The target is a bacterial protein containing a YgjP-like metallopeptidase domain. The site is one face of a helix, with the loop and strand that follow it, and the binder is a nanobody.

Target sequence: MSKWKDKYEFKKEVVKYADKLDVTFKRISVRPMSRKWASCSTDGNLNFNDELIEMDKKLGRYVIVHELLHFHYPNHGKLWKSLMRAYLGDYEKLEKQLKSISCR

Starting nanobody: EVQLQASGGGLVQPGGSLRLSCAASGIIIEVSEFSWYRQAPGKQREVVATINSNGIQIYQDSVEGRFTISRDMAKNTVYLQMNSLKPEDTAVYFCNAEYKRGGSRRYWGQGTQVTVSS

In silico complex, binder last:
Amino acid sequence: MSKWKDKYEFKKEVVKYADKLDVTFKRISVRPMSRKWASCSTDGNLNFNDELIEMDKKLGRYVIVHELLHFHYPNHGKLWKSLMRAYLGDYEKLEKQLKSISCR
Amino acid sequence: EVQLQASGGGLVQPGGSLRLSCAASGIIIEVSEFSWYRQAPGKQREVVATINSNGIQIYQDSVEGRFTISRDMAKNTVYLQMNSLKPEDTAVYFCNAEYKRGGSRRYWGQGTQVTVSS
Repeated sequence: MSKWKDKYEFKKEVVKYADKLDVTFKRISVRPMSRKWASCSTDGNLNFNDELIEMDKKLGRYVIVHELLHFHYPNHGKLWKSLMRAYLGDYEKLEKQLKSISCR
Repeated sequence: EVQLQASGGGLVQPGGSLRLSCAASGIIIEVSEFSWYRQAPGKQREVVATINSNGIQIYQDSVEGRFTISRDMAKNTVYLQMNSLKPEDTAVYFCNAEYKRGGSRRYWGQGTQVTVSS
């Protein structure tokens, strides 16, 4: 099980995927959030729940890719699913794991 | 051929402000990722802020809300605006550029001293 070193490492991973997926925004925050793993504000600030930092990196990567792909693909259609699989492999297993974890 | 020239350091009282500049030559800032690092006496060098080629900004927690990284494309220069400075910000500050075309290349500037003392 590999863990994030800190929030900065997590933010760098977000930027890495954003570059690969041709997604842009203004900045990233990792902060306490209720009932969400991620969100994007209208001023271009991409937010991630700080609980992700304490989880296995694969779960964080799932949330990152999921959120970034919605910049281009608003629905979970075939292309979205194909890209999720290309970047994450068996992402459906990760989705189930994450749904079993309640964010507070 | 690539040169990064950092400047703007100095001595300032707590609560003060400084603006660091990193003038680049031999590299185009629009296609590079830039970071500011700092190294305090007796500590390891740490990243402070990064701006990627698309303008996405990320910050170390200890400076978020106080420091702002920015770029001036016309001057091929990257800035670090440091507000609400604290003694713990005292360090040598370095700029760093990464150009990812055809295999990543990373370039360092010389450091500039920032001292915050009461």

Residues are numbered sequentially along each chain, not by an antibody scheme. All structures and binding effects here are computed, not measured.

The target's helix presents Y8, K11, K12, V15, K16, A18 and D19, the loop D22 to F25, and the strand I28. The starting nanobody, our first working design, meets this surface mainly through CDR2 and the nearby framework.

## Round 1: N52T/N54H/I56A/I58V

By the model's reckoning, the N52T/N54H/I56A/I58V variant is a weaker binder than the working design. In CDR2, T52 lacks asparagine's hydrogen bond to target D19, while H54, like N54, only grazes the loop. The smaller A56 and V58 both lose target I28, and V58 also loses K12. Thinner packing and the missing bond may share the blame.

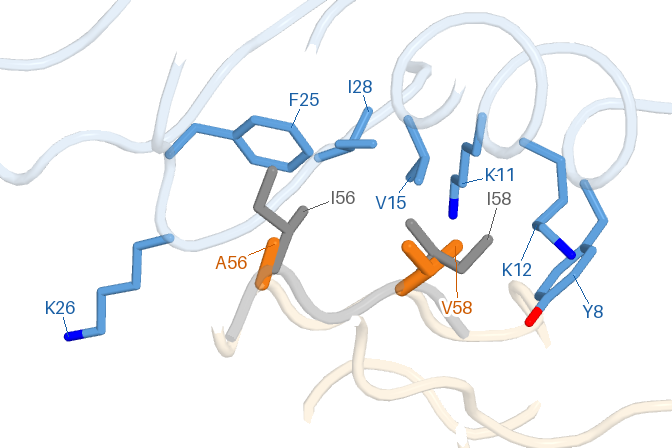
I58V and I56A near target Y8, K12, F25 and I28, with old side chains gray, new ones orange and target residues blue. Dashes in these pictures mark polar contacts in a single prediction; only those that persist from model to model count as bonds in the text.

## Round 2: I28L/Q57T/G103T

Where I28L/Q57T/G103T is made, the binder's predicted affinity falls sharply. Its positions 28 (CDR1) and 103 (CDR3) make no lasting contact before or after. The backbone hydrogen bond between Q57 and target K26 disappears, as does I58's packing on target I28. These losses hardly explain so large a drop.

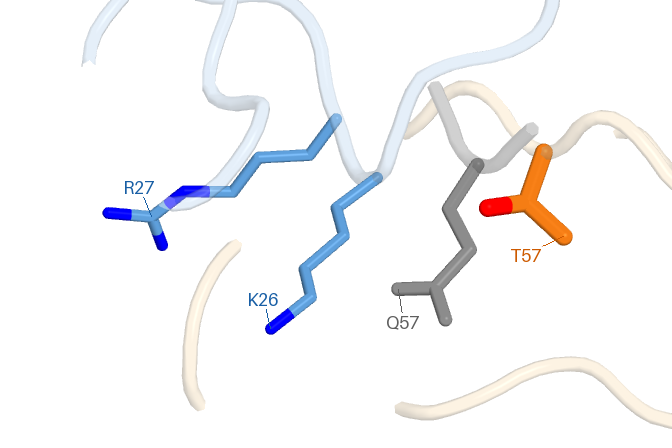
Q57T beside target K26 and R27.

## Round 3: E33L/K100T/S104D

E33L/K100T/S104D makes modelled binding stronger. In CDR1, L33 trades a salt bridge with target K12 for packing against it, which lysine's long hydrocarbon stem allows. Two idle CDR3 positions engage: T100 rests on target K20, and D104 pairs with K16. Making CDR3 less positive plausibly suits this lysine-rich helix.

CDR2 also resettles. N52 now bonds to the backbone of target V15, S53 takes over the bond to D19, and contacts with target K26 and I28 lapse. All three replacements enter the working design.

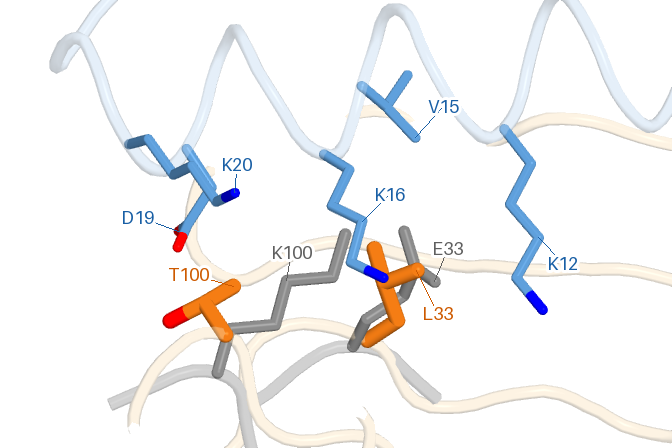
E33L and K100T near target K12, K16 and K20, with the old binder laid onto the new pose.

## Round 4: S53D/I58L/Y59G/E98D

Carrying S53D/I58L/Y59G/E98D, the binder forms a weaker predicted interaction than the working design does. D53 replaces a hydrogen bond to target D19 with a like charge beside it. In CDR3, the shorter D98 keeps the salt bridge to target K12 but loses K16. L58 and G59 leave contacts much as they were, so electrostatics is the likelier cause.

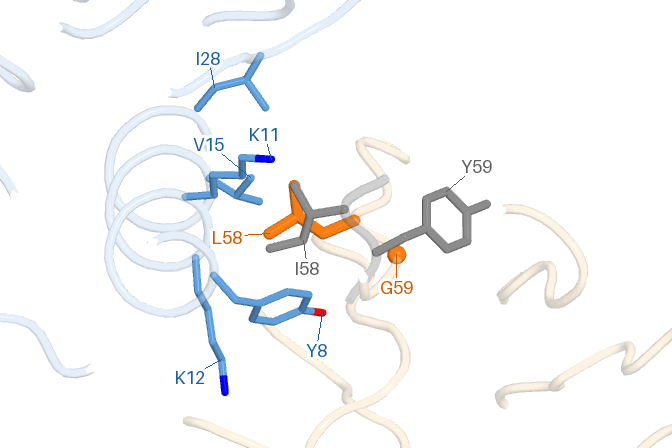
I58L and Y59G near target Y8, K11, K12 and V15.

## Round 5: N52Y/T100I/D104T

Computed binding under N52Y/T100I/D104T is severely impaired. Y52 still touches target V15 but loses the bond to its backbone, and I100 and T104 let go of target K20 and K16. The pose shifts: framework D61 gains salt bridges to target K7 and K11, while L33 and S53 lose their partners. The new ion pairs evidently do not compensate.

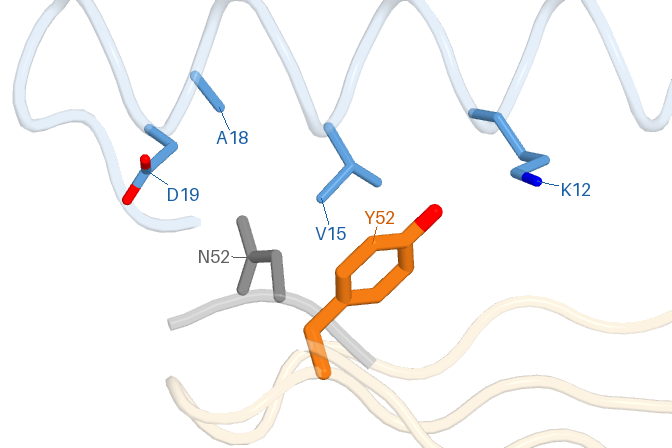
N52Y near target V15, A18 and D19.

## Round 6: N52G/Q57T/E98L

The model rates N52G/Q57T/E98L a far weaker binder than the working design. Glycine has no side chain to bond to or pack on target V15. L98 lies against target K16 but cannot form glutamate's salt bridges to K12 and K16. Position 57 stays out of contact, so the losses at 52 and 98 are the main suspects.

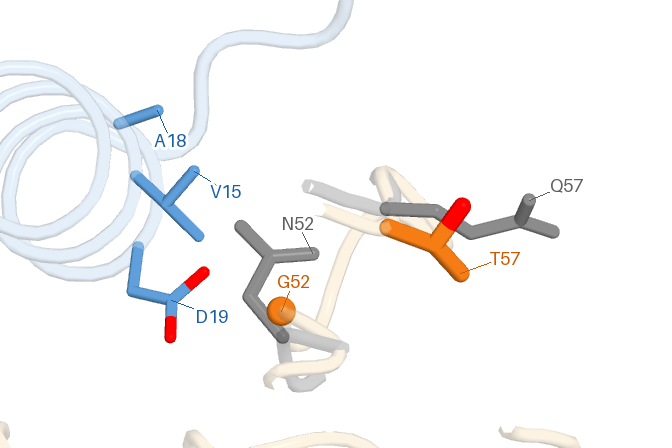
N52G and Q57T, with target V15, A18 and D19.

## Round 7: L33F/I56L/I58V

With L33F/I56L/I58V, expected affinity drops steeply. F33 spreads across target K12 and K16, L56 keeps isoleucine's partners, and V58 loses K12. Elsewhere, N52's bond to target V15, E98's bridge to K16 and T100's packing on K20 all vanish. The ring may crowd its neighbours, although this round does not isolate it.

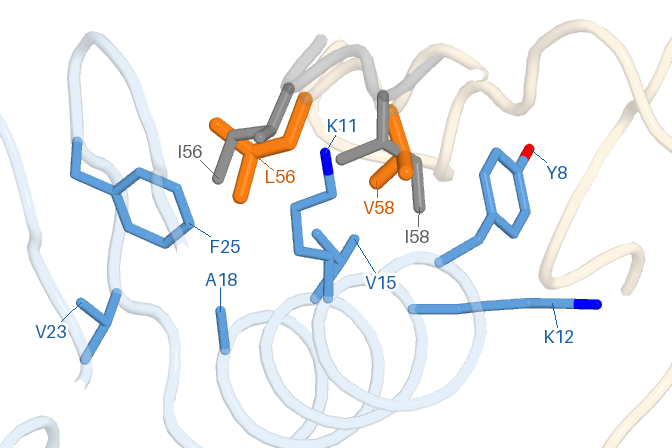
I58V and I56L near target Y8, K11, K12, V15 and F25.

## Round 8: I58R

I58R makes predicted binding much weaker. I58 sits among target Y8, K11, K12 and V15, a patch built from a ring, two lysine stems and a valine. With arginine, the model cannot place the binder reliably. A long, positive side chain probably fits poorly here and is repelled by the lysines.

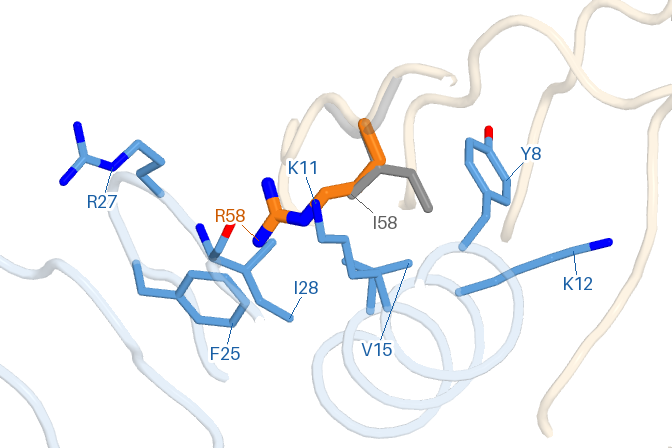
I58R among target Y8, K11, K12 and V15, with the variant laid onto the earlier design's pose.

## Round 9: S53A/Y59R/E98N

Carrying S53A/Y59R/E98N, the binder makes a weaker modelled interaction than the working design. Neutral N98 loses both salt bridges to target K12 and K16, and T100 leaves K20. A53 holds target D19 through its backbone, while R59, like tyrosine, only brushes Y8. Added bonds from N52 and N54 to D19 apparently cannot offset the losses.

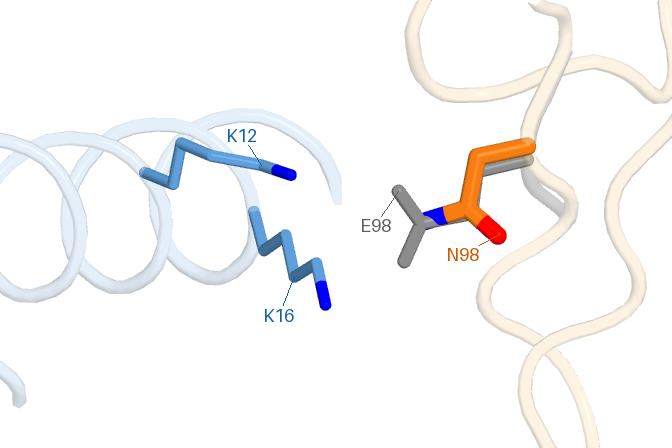
E98N near target K12 and K16.

## Round 10: N54L

Predicted binding under N54L is improved. This CDR2 position gives up a hydrogen bond to the backbone of target V23 and packs on D22 instead. Meanwhile T100 moves from target K20 to K16, and D104 loses its salt bridge. Covering the loop seems worth more than an exposed hydrogen bond that water can replace. L54 joins the working design.

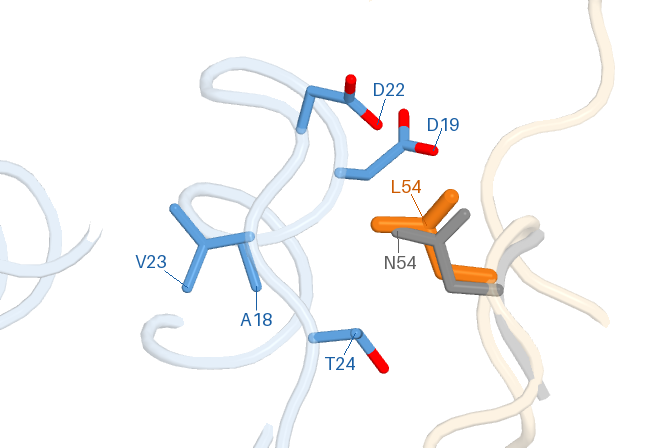
N54L beside target D19, D22 and V23.

## Round 11: S53R/Y99D/R101L/G103T

As modelled, S53R/Y99D/R101L/G103T is a stronger binder than the working design. Serine offered target D19 a hydrogen bond, whereas R53 forms salt bridges with both D19 and D22 and adds backbone bonds. L101 surrenders arginine's own bridge to D19, and D99 and T103 make no lasting contact.

N52 and L54 also gain bonds to target D19, though L33 leaves K12. Serving this acidic patch from CDR2 instead of CDR3 is a plausible, but not isolated, source of the gain. All four replacements are carried forward.

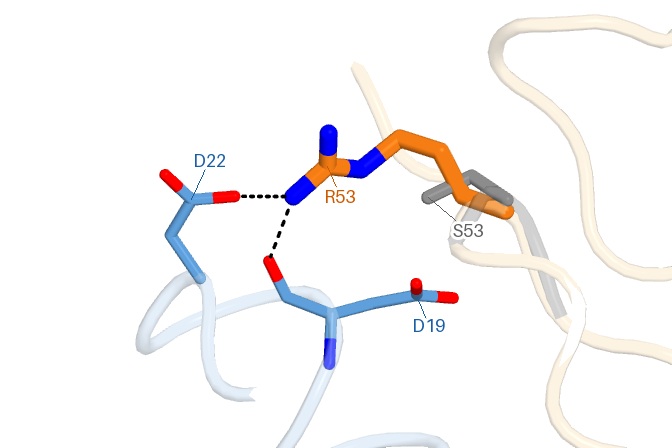
S53R beside target D19 and D22.

## Round 12: L54V

Where L54V is made, computed affinity slips. In the working design, L54 packs on target D22 and V23 and bonds to D19 through its backbone. Valine, one carbon shorter, only skims the loop. Being hydrophobic is apparently not enough without leucine's reach.

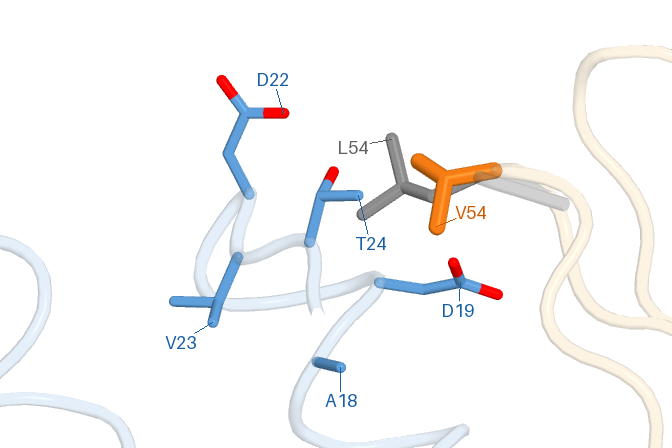
L54V beside target D19, D22, V23 and T24.

## Round 13: L33I/L54G/I56N/Y59L

L33I/L54G/I56N/Y59L weakens predicted binding. I33 keeps target K16, and L59 stays peripheral. G54 retains the backbone bond to target D19 but loses the loop packing, and R53's salt bridges disappear. N56 trades target V15 for hydrogen bonds to the backbone of V23 and F25, which seemingly do not repay these losses.

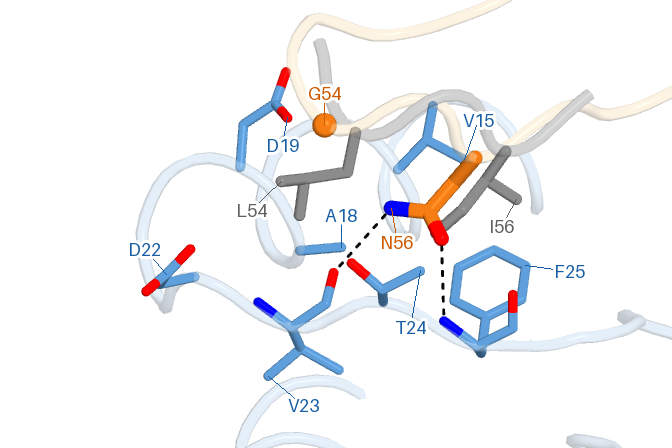
I56N and L54G near target V15, D19, D22, V23 and F25.

## Round 14: N52Y

Carrying N52Y alone, the binder is predicted to interact far more weakly than the working design. N52 fits against target V15 and D19, hydrogen bonding to both. Tyrosine yields no dependable pose, probably because its ring is too large for this space. That suggests it also contributed to the drop in round 5.

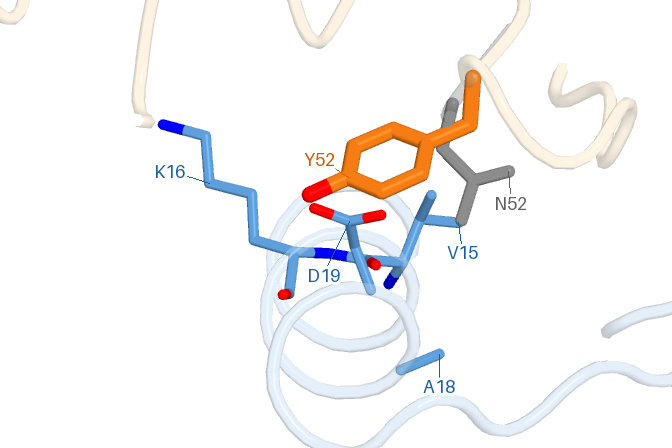
N52Y near target V15, K16, A18 and D19.

## Round 15: N52D/R53K/I58E/Y59D

Modelled binding under N52D/R53K/I58E/Y59D is greatly impaired. No pose is trustworthy, so we reason from the old contacts. D52 would put a negative charge beside target D19, and E58 a charge in the patch around Y8 and V15. K53 keeps arginine's charge with fewer hydrogen bond donors, and D59 alters a marginal position. Their effects cannot be separated.

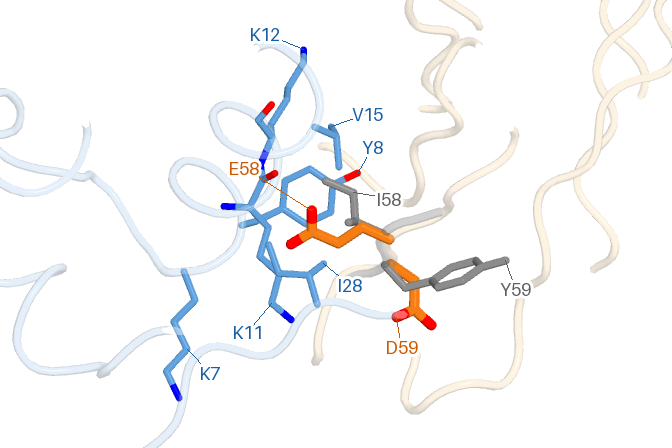
I58E and Y59D near target Y8, K11, K12 and V15, with the variant laid onto the earlier design's pose.

## Round 16: L33M

By the model's estimate, L33M binds about as well as the working design. Flexible methionine packs on target K12 as well as leucine's partner, K16. T100 gains contacts with target D19 and K20, but E98 loses its bridge to K12. The changes seem to cancel, and L33 stays.

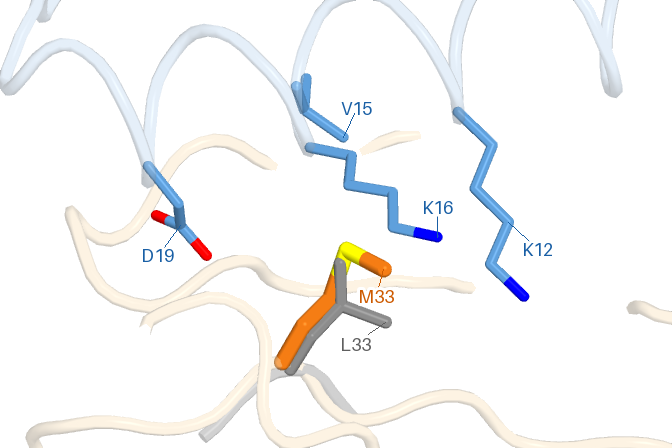
L33M near target K12 and K16.

## Round 17: L33Y

With L33Y, predicted affinity plunges. Tyrosine packs on target K12 and V15 instead of K16, and N52 loses its bonds to V15 and D19, although framework E64 gains a bridge to target K11. As with phenylalanine in round 7, a ring here appears to disturb N52.

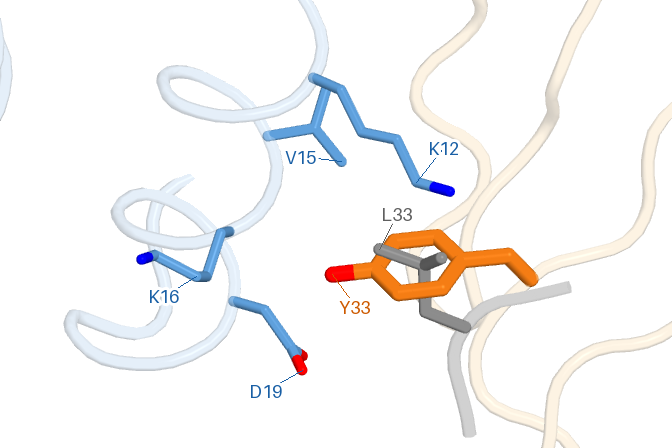
L33Y near target K12, V15, K16 and D19.

## What the target asks of a binder

The best design is that of round 11, carrying E33L/S53R/N54L/Y99D/K100T/R101L/G103T/S104D. It is predicted to bind far better than the starting nanobody, with a confidently modelled interface.

Final nanobody: EVQLQASGGGLVQPGGSLRLSCAASGIIIEVSLFSWYRQAPGKQREVVATINRLGIQIYQDSVEGRFTISRDMAKNTVYLQMNSLKPEDTAVYFCNAEDTLGTDRRYWGQGTQVTVSS

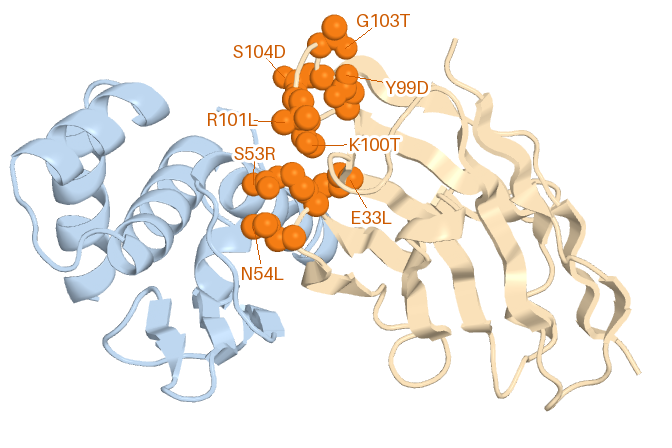
The final complex, with the target pale blue, the binder pale orange and side chains that differ from the start as orange spheres.

The predictions favor hydrophobic cover for the helix and loop: binder I58 on target Y8, K11, K12 and V15, I56 on V15 and F25, and the long L54 on D22 and V23. Position 33 suits leucine or methionine against the target's lysine stems. Framework V47, T50 and Q60 also contact target Y8, but were never varied.

Around that core, they favor a compact N52 bonding to target V15 and D19, a positive R53 facing D19 and D22, and a negative E98 reaching K12 and K16. The support for R53 and E98 comes only from combined replacements.

They disfavor tyrosine at 33 or 52, arginine at 58 and a shorter side chain at 54. Less certainly, they argue against phenylalanine at 33, acidic residues beside target D19, and shortening or neutralizing E98.